The target is an N-acetyltransferase from Actinomycetes.

Target sequence: MIATTRTEPWAEGDLELLRRLNAPEMTAHLGGPETEDRLVDRHRRYLAPGAGRMFRVEVDGVPAGSVGYWARSWRGEPVWEVGWGVLPEFQGRGVATAAARAAVGFARAAGERRWARAFPSVDHPASNAVCRRAGFTFLGEVDFEYPPGCPIRCNDWGVEL

Starting minibinder sequence: MKSIDEIVEEVVKKLKAKGYEPLDDPPFPRQPNKVPPRIKVNEDGTVQLWNPELGVITYDLEAVKEVAKELGLDLEEVVKRQ

Predicted complex (target, then binder):
Amino acid sequence: MIATTRTEPWAEGDLELLRRLNAPEMTAHLGGPETEDRLVDRHRRYLAPGAGRMFRVEVDGVPAGSVGYWARSWRGEPVWEVGWGVLPEFQGRGVATAAARAAVGFARAAGERRWARAFPSVDHPASNAVCRRAGFTFLGEVDFEYPPGCPIRCNDWGVEL
Amino acid sequence: MKSIDEIVEEVVKKLKAKGYEPLDDPPFPRQPNKVPPRIKVNEDGTVQLWNPELGVITYDLEAVKEVAKELGLDLEEVVKRQ
């Protein structure tokens, strides 16, 4: 039986999912978990994003992660940046790949930008593998700053929309 | 007086109220426990703004200058306080 991966708009009831995605093991490569106050603020941003959209990822109706696309100005060009997170019990099952493909589709349908881009850390093999499997083209290793003033080495992965 | 975090919040609030669109507005931090400069003015004509509550947001420099002037802020002096 093949599990069904779905994406649903982020909703008021999804704060608990966000807390689970904020676990230490989920955030180690990102510098650790956010405080509760910052997480509540992030949930609010997910509910009312700017130009982009955030989604809950479900596997057979069970909340499994998040995925979205948002505005990024990359080297003077507006792009859609794509990002995701999948809970440990759902990892290694193609869920992130399916979610990333769905987000690229939503970004393409939204229009206005030529690229969907993802910038996983070079130190996070799983996210880079998802980019490859989801059909992104590797565009090179880059110096990224996130937050500003805090350098991180990332891979630049792109899909022309 | 006002902390730099409060200044960032006021600047971003005014930018949004005036209808300016951010250039970068990622919904979540990549390195949530790193402490970046609250305000970074870039040579490419952008300003990156950060505080713990807002996260990272980037606007056009001219928009930030306009808002800073309306708020009675000396942007260069605020940057130096960091």
């Amino acid at each position: 039986m093949i599990a069904t991966t779905r994406t649903e708009p982020w909703a008021e009831g999804d704060l608990e999912l966000l807390r689970r995605l904020n676990a230490p093991e989920m955030t180690a490569h990102l510098g650790g978990p956010e405080t509760e106050d910052r997480l509540v603020d992030r949930h609010r941003r997910y509910l009312a994003p700017g130009a982009g959209r955030m989604f809950r990822v479900e596997v057979d109706g069970v909340p499994a992660g998040s995925v979205g696309y948002w505005a990024r100005s990359w080297r003077g060009e507006p792009v859609w940046e794509v990002g995701w997170g999948v809970l440990p019990e759902f990892q290694g099952r193609g869920v992130a790949t399916a979610a990333a493909r769905a987000a690229v589709g939503f970004a393409r349908a939204a229009g206005e930008r030529r690229w969907a881009r993802a910038f996983p850390s070079v130190d996070h093999p799983a996210s880079n593998a998802v980019c490859r499997r989801a059909g992104f083209t590797f565009l090179g290793e880059v110096d990224f700053e996130y937050p500003p003033g805090c350098p991180i080495r990332c891979n630049d992965w792109g899909v022309e929309l | 007086m006002k902390s730099i975090d409060e200044i960032v919040e006021e600047v971003v609030k005014k930018l949004k109220a005036k209808g300016y669109e951010p250039l970068d507005d990622p919904p979540f931090p990549r390195q949530p426990n790193k402490v970046p400069p609250r305000i970074k003015v870039n040579e490419d004509g952008t300003v990156q703004l950060w505080n713990p509550e807002l996260g990272v947001i980037t606007y056009d420099l001219e928009a930030v200058k306009e808002v800073a002037k309306e708020l009675g802020l000396d942007l260069e002096e605020v940057v130096k306080r960091q």

All structures and outcomes here are computed predictions, with no affinity measurements behind them.

Q: What does R30G/V56A do to the starting binder?

A: The modelled interface deteriorates. Binder loop residue R30 forms a salt bridge with target E81, hydrogen-bonds to the F119 backbone and rests against F119, F144 and Y146. Strand residue V56 covers target Y146, P147 and P148. With both side chains cut back, the binder has no reliable placement, though either mutation could be responsible.

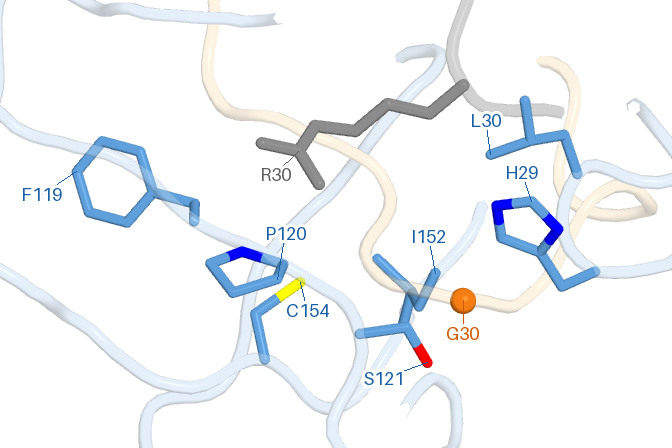
R30G, overlaid on the earlier pose near target L30, F119 and S121, with the old side chain gray, the new one orange and target residues blue. Throughout, dashed lines are the polar contacts of just the one model drawn; only those that persist from model to model count as bonds in the text.

Q: Does shortening an acidic side chain with E53D matter?

A: The predicted effect is neutral. This binder loop position keeps its backbone hydrogen bond to target R45. Aspartate adds a salt bridge with target R38 but sits near the negative D41, and binder P26 loses touch with target Y146. These changes may cancel, and the starting design remains the baseline.

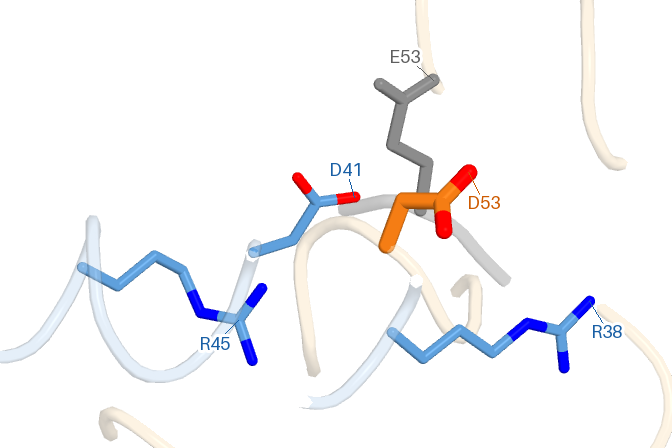
E53D beside target R38, D41 and R45.

Q: How does R30E/K34R fare?

A: It brings a predicted loss. The binder's R30 becomes negative where it had paired with target E81, while loop residue K34, which lies against target P147 and C150, stays positive. Charge reversal is a plausible cause, but the variant has no dependable pose and neither mutation is tested alone.

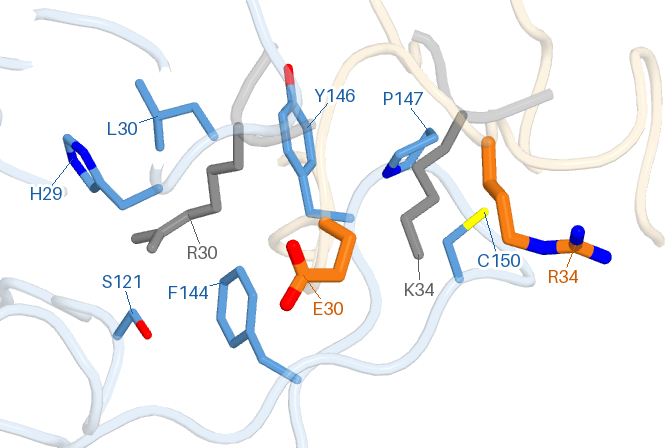
R30E/K34R, overlaid on the earlier pose near target F144, Y146, P147 and C150.

Q: What comes of Q31E/E53D/L54I?

A: The modelled interface holds about level. Binder loop residue Q31 gives up its hydrogen bonds to the backbones of target L30 and Y146, and the glutamate lands near the like-charged target E34. Binder D53 only grazes target R38 and D41, and strand position 54 stays marginal. The contacts do not explain why this costs so little.

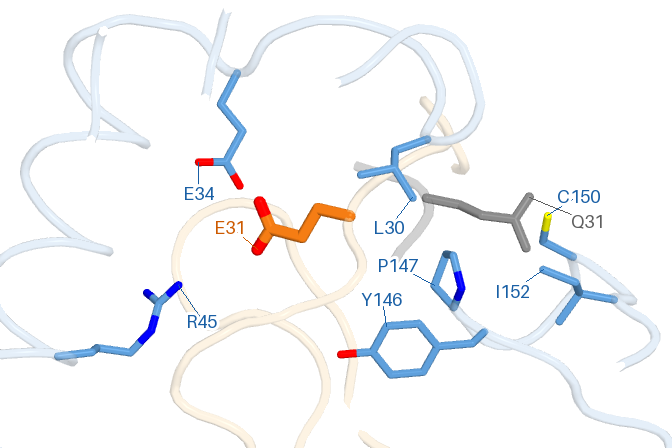
Q31E among target L30, E34 and Y146.

Q: What happens with Q31N/E53R?

A: The modelled interface improves, and this variant becomes the baseline. Binder N31 keeps the backbone pairing with target L30 and trades the Y146 hydrogen bond for contact with C150. Binder R53 retains the backbone bond to target R45. A positive charge may suit the neighbourhood of target D41, although no salt bridge appears and the credit cannot be divided.

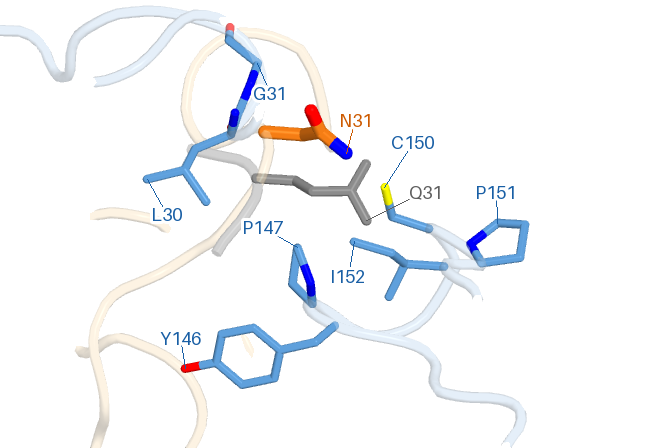
Q31N near target L30, Y146 and C150.

Q: What if that arginine then becomes aspartate, in R53D?

A: The predicted effect is negative. Binder position 53 loses its backbone bond to target R45 and brings a like charge close to D41. The pose shifts, making some new contacts but pulling binder V35, R38 and W50 off target P147 and P148. Repulsion may contribute, this time without the salt bridge to target R38 that accompanied E53D.

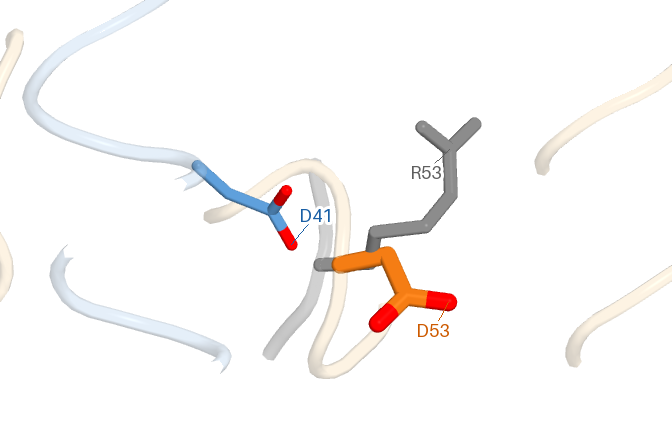
R53D next to target D41.

Q: How does N31T/R53K compare with the baseline?

A: The result is a predicted loss. Binder K53 preserves the charge and the backbone bond to target R45, while T31 leaves target L30 and C150 for E34 and R38. The binder shifts, and its P29, V35 and R38 lose their packing. Branched threonine may reshape the loop, but the lysine cannot be ruled out.

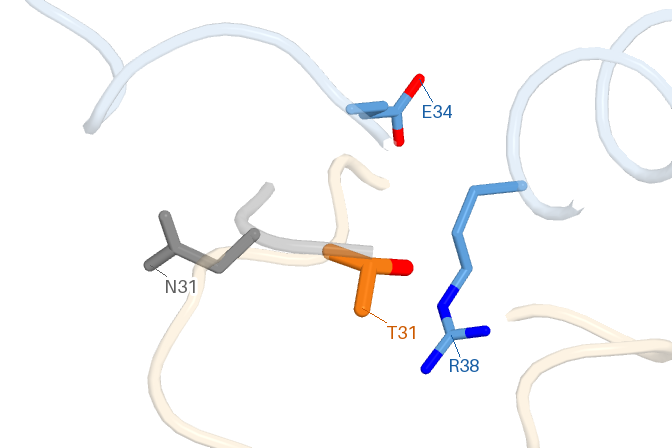
N31T by target E34 and R38, with the old binder overlaid on the new pose.

Q: What is the effect of D25N?

A: There is no appreciable predicted change, so the baseline stays. This binder strand residue pairs with target A71 through its backbone, which asparagine does equally well. The pose moves, with binder W50 turning from target P147 to R38 and other contacts with P147 and P148 lapsing. The charge at position 25 appears dispensable here.

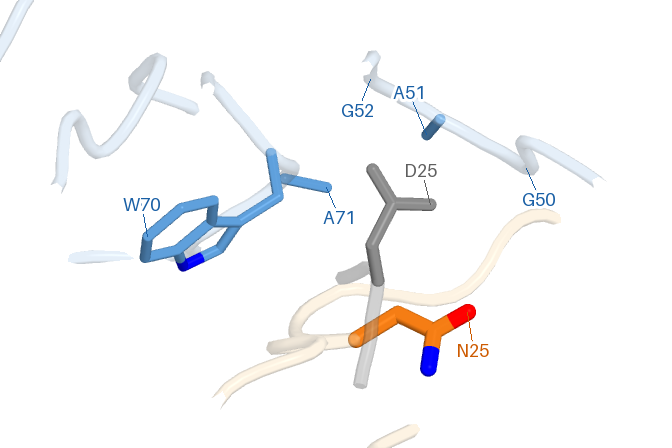
D25N near target G50, A51 and A71.

Q: Where does L23F/K40H lead?

A: The modelled interface deteriorates, and no convincing pose emerges. In the baseline, binder L23 only brushes target A71 to S73, while K40, on another strand, touches target P148 and forms a salt bridge with E145. Histidine is shorter and mostly uncharged, so it would probably lose that bridge. The bulkier F23 may also play a part.

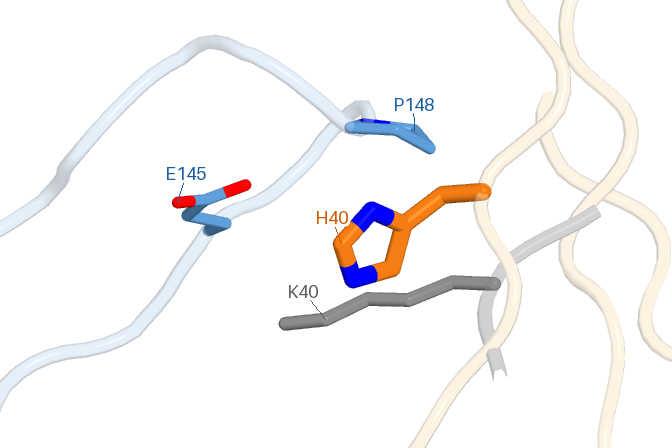
K40H beside target E145 and P148.

Q: What about P52L/G55E?

A: A large predicted loss follows, leaving the binder's placement uncertain. Binder loop residue P52 lies against target R38, whereas G55, at the start of the next strand, has no stable target contact. Proline and glycine often shape tight turns, so replacing both may disturb the binder's own structure.

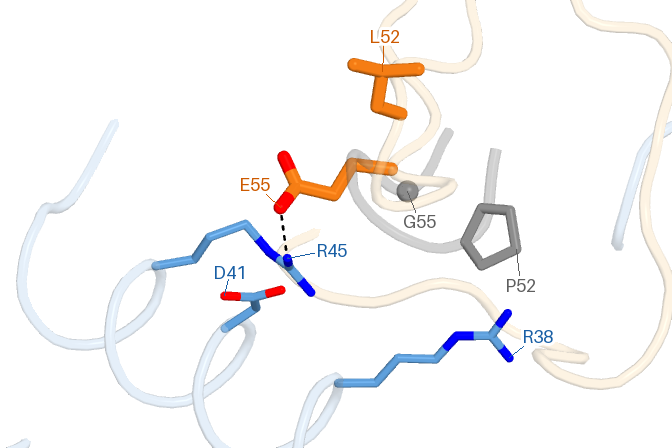
P52L/G55E near target R38, D41 and R45.

Q: What does D25L do?

A: The predicted effect is strongly negative. The baseline pairs binder D25 with the backbone of target A71, but the leucine variant finds no trustworthy pose. Since asparagine is tolerated, the problem is probably leucine's shape or lack of polarity, more than the missing charge.

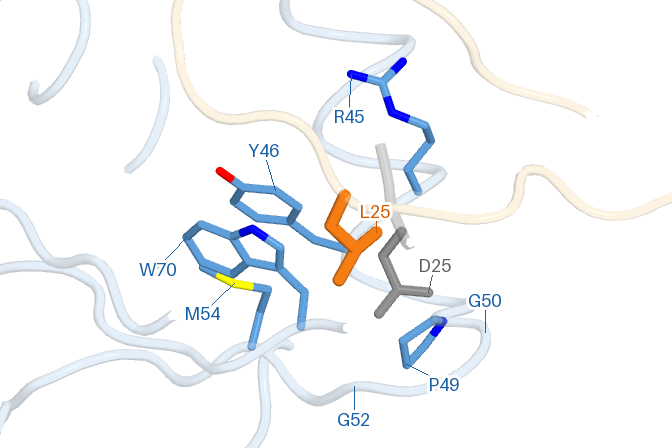
D25L near target P49, G50 and W70.

Q: And the neighbouring mutation, P26D?

A: It gives a large predicted gain and becomes the baseline. Binder P26, on the strand that runs along the target, has no consistent contact at this stage. Aspartate rests against target W70, hydrogen-bonds to it and forms a salt bridge with R72, apparently outweighing the nearby like charge of E81. Removing proline may also ease the strand's geometry. As the pose shifts, binder P27 gains packing with target R45 and F28 with Y46, while positions 29 to 31 surrender some contacts.

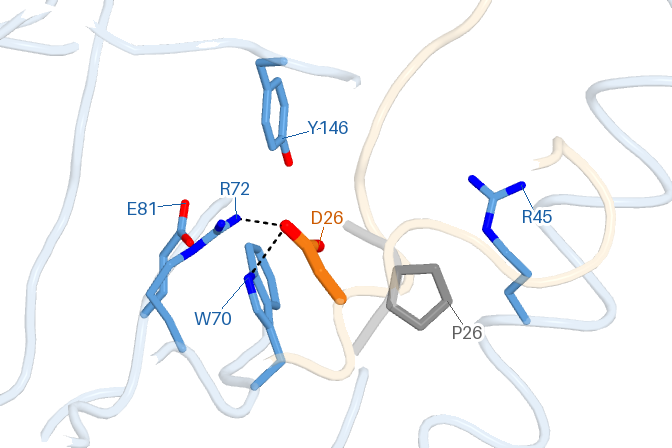
P26D among target W70, R72, E81 and Y146.

Q: How does L23R/D25N perform on this baseline?

A: The modelled interface deteriorates sharply. Both binder residues keep their backbone pairing, with target S73 and A71 respectively, and R23 also leans on S73. However, binder D24 loses its salt bridge with target R72, and P29 and W50 lose packing. A more positive strand may sit poorly beside R72. The earlier tolerance of D25N casts suspicion on L23R, but that was on a different baseline.

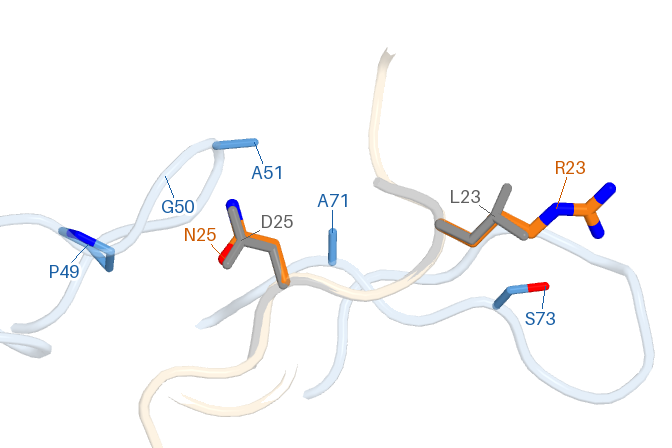
L23R/D25N near target A51, A71 and S73.

Q: What follows from P27D/F28L/L54I?

A: The variant shows a large predicted loss and no reliable pose. Binder loop residue P27 sits against target R45, P49, M54 and W70, and F28 fills a largely hydrophobic patch of Y46, M54, W70, G83 and W84. A charge and a smaller side chain probably fit this surface badly. Binder L54 is peripheral, and L54I has already appeared in a neutral variant.

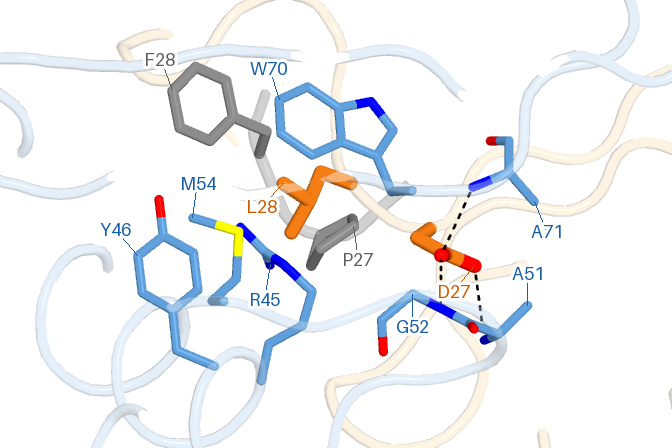
P27D/F28L near target Y46, M54 and W70.

Q: What does L23A/F28L/R53E change?

A: Here the predicted effect is heavily negative. Binder L28 still reaches target Y46 and W70, but no longer M54, G83 or W84. Binder A23 loses the backbone pairing with target S73, and E53 approaches the like-charged D41. An underfilled pocket is a likely contributor, though all three mutations could share the cost.

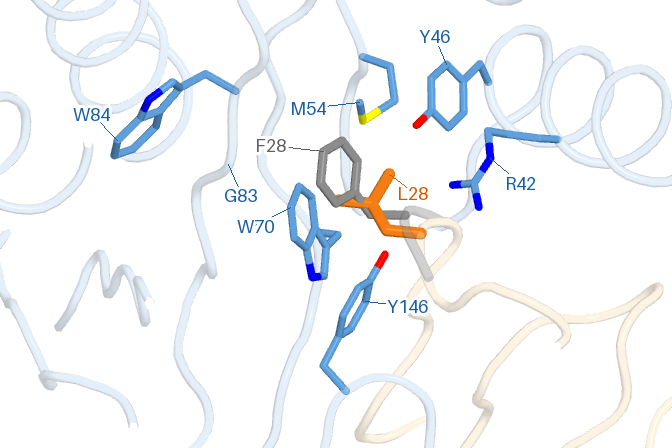
F28L among target Y46, M54, W70, G83 and W84.

Q: What is the result of D24A?

A: The predicted loss is large. Alanine on this binder strand still touches target R72, but cannot keep aspartate's salt bridge to it or its hydrogen bond to the S73 backbone. Binder L23 also loses its pairing with S73, and V56 leaves target P147. The aspartate therefore seems to help hold this end of the strand in place.

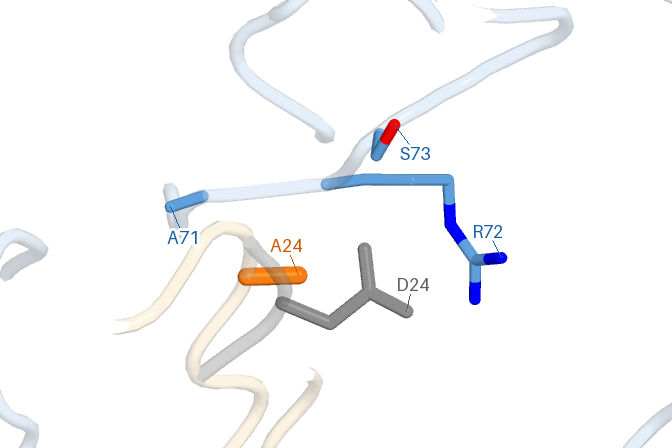
D24A beside target A71, R72 and S73.

Q: How does P29V/P52Q/D60P turn out?

A: The predicted effect is positive, and the variant becomes the baseline. Binder V29 extends proline's packing on target Y146 to P147, and its backbone bonds to R45 and Y146 instead of R42 and R45. Binder Q52 keeps proline's contacts and adds a hydrogen bond to the target R38 backbone. Position 60 has no steady target contact either way. Binder R30 gains a hydrogen bond to target N22, while D24 loses its salt bridge yet keeps its bond to S73. No single mutation can be credited.

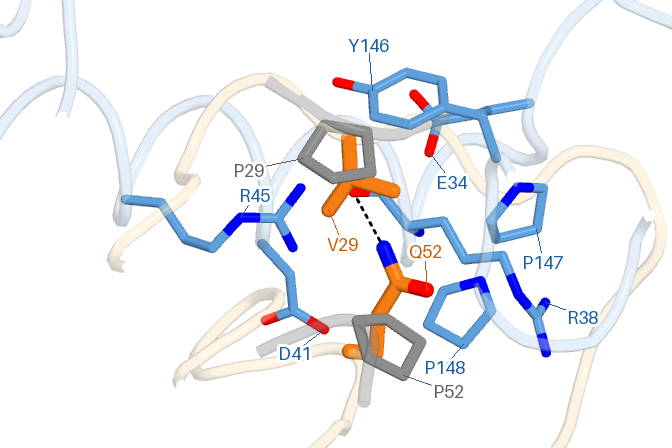
P29V/P52Q near target R38, R45, Y146 and P147.

The best design overall carries P26D/P29V/Q31N/P52Q/E53R/D60P, a large predicted gain over the start, with a confidently modelled interface.

Final sequence: MKSIDEIVEEVVKKLKAKGYEPLDDDPFVRNPNKVPPRIKVNEDGTVQLWNQRLGVITYPLEAVKEVAKELGLDLEEVVKRQ

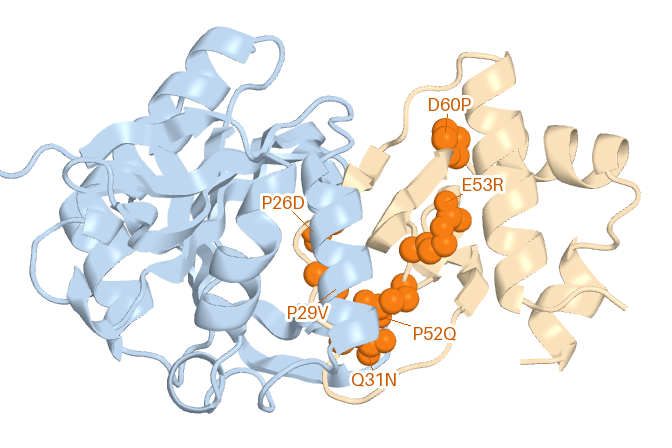
The whole final complex, with the target pale blue, the binder pale orange and side chains that differ from the start as orange spheres.

Q: What does this target want from a binder?

A: The predictions favor a binder strand at positions 23 to 26 that pairs with the backbones of target A71 and S73. They favor aspartate at 24, bonded to S73, a small polar residue at 25, and aspartate at 26 beside target W70 and R72. Next, proline at 27 and phenylalanine at 28 cover the hydrophobic surface around target M54 and W70.

In the best model, binder V29, V35, W50 and V56 cover target Y146 to P148, and binder R38 pairs with target E145. Binder R30 lies by target N22 and E34, while N31 and Q52 make polar contacts around target E34, R38 and R45. Arginine is preferred to aspartate at 53, near target D41.

The clearest changes to avoid are D24A, D25L and R53D. Replacing binder L23, P27, R30, K40 or G55, or shrinking F28, also accompanies predicted losses, though only in combination with other mutations.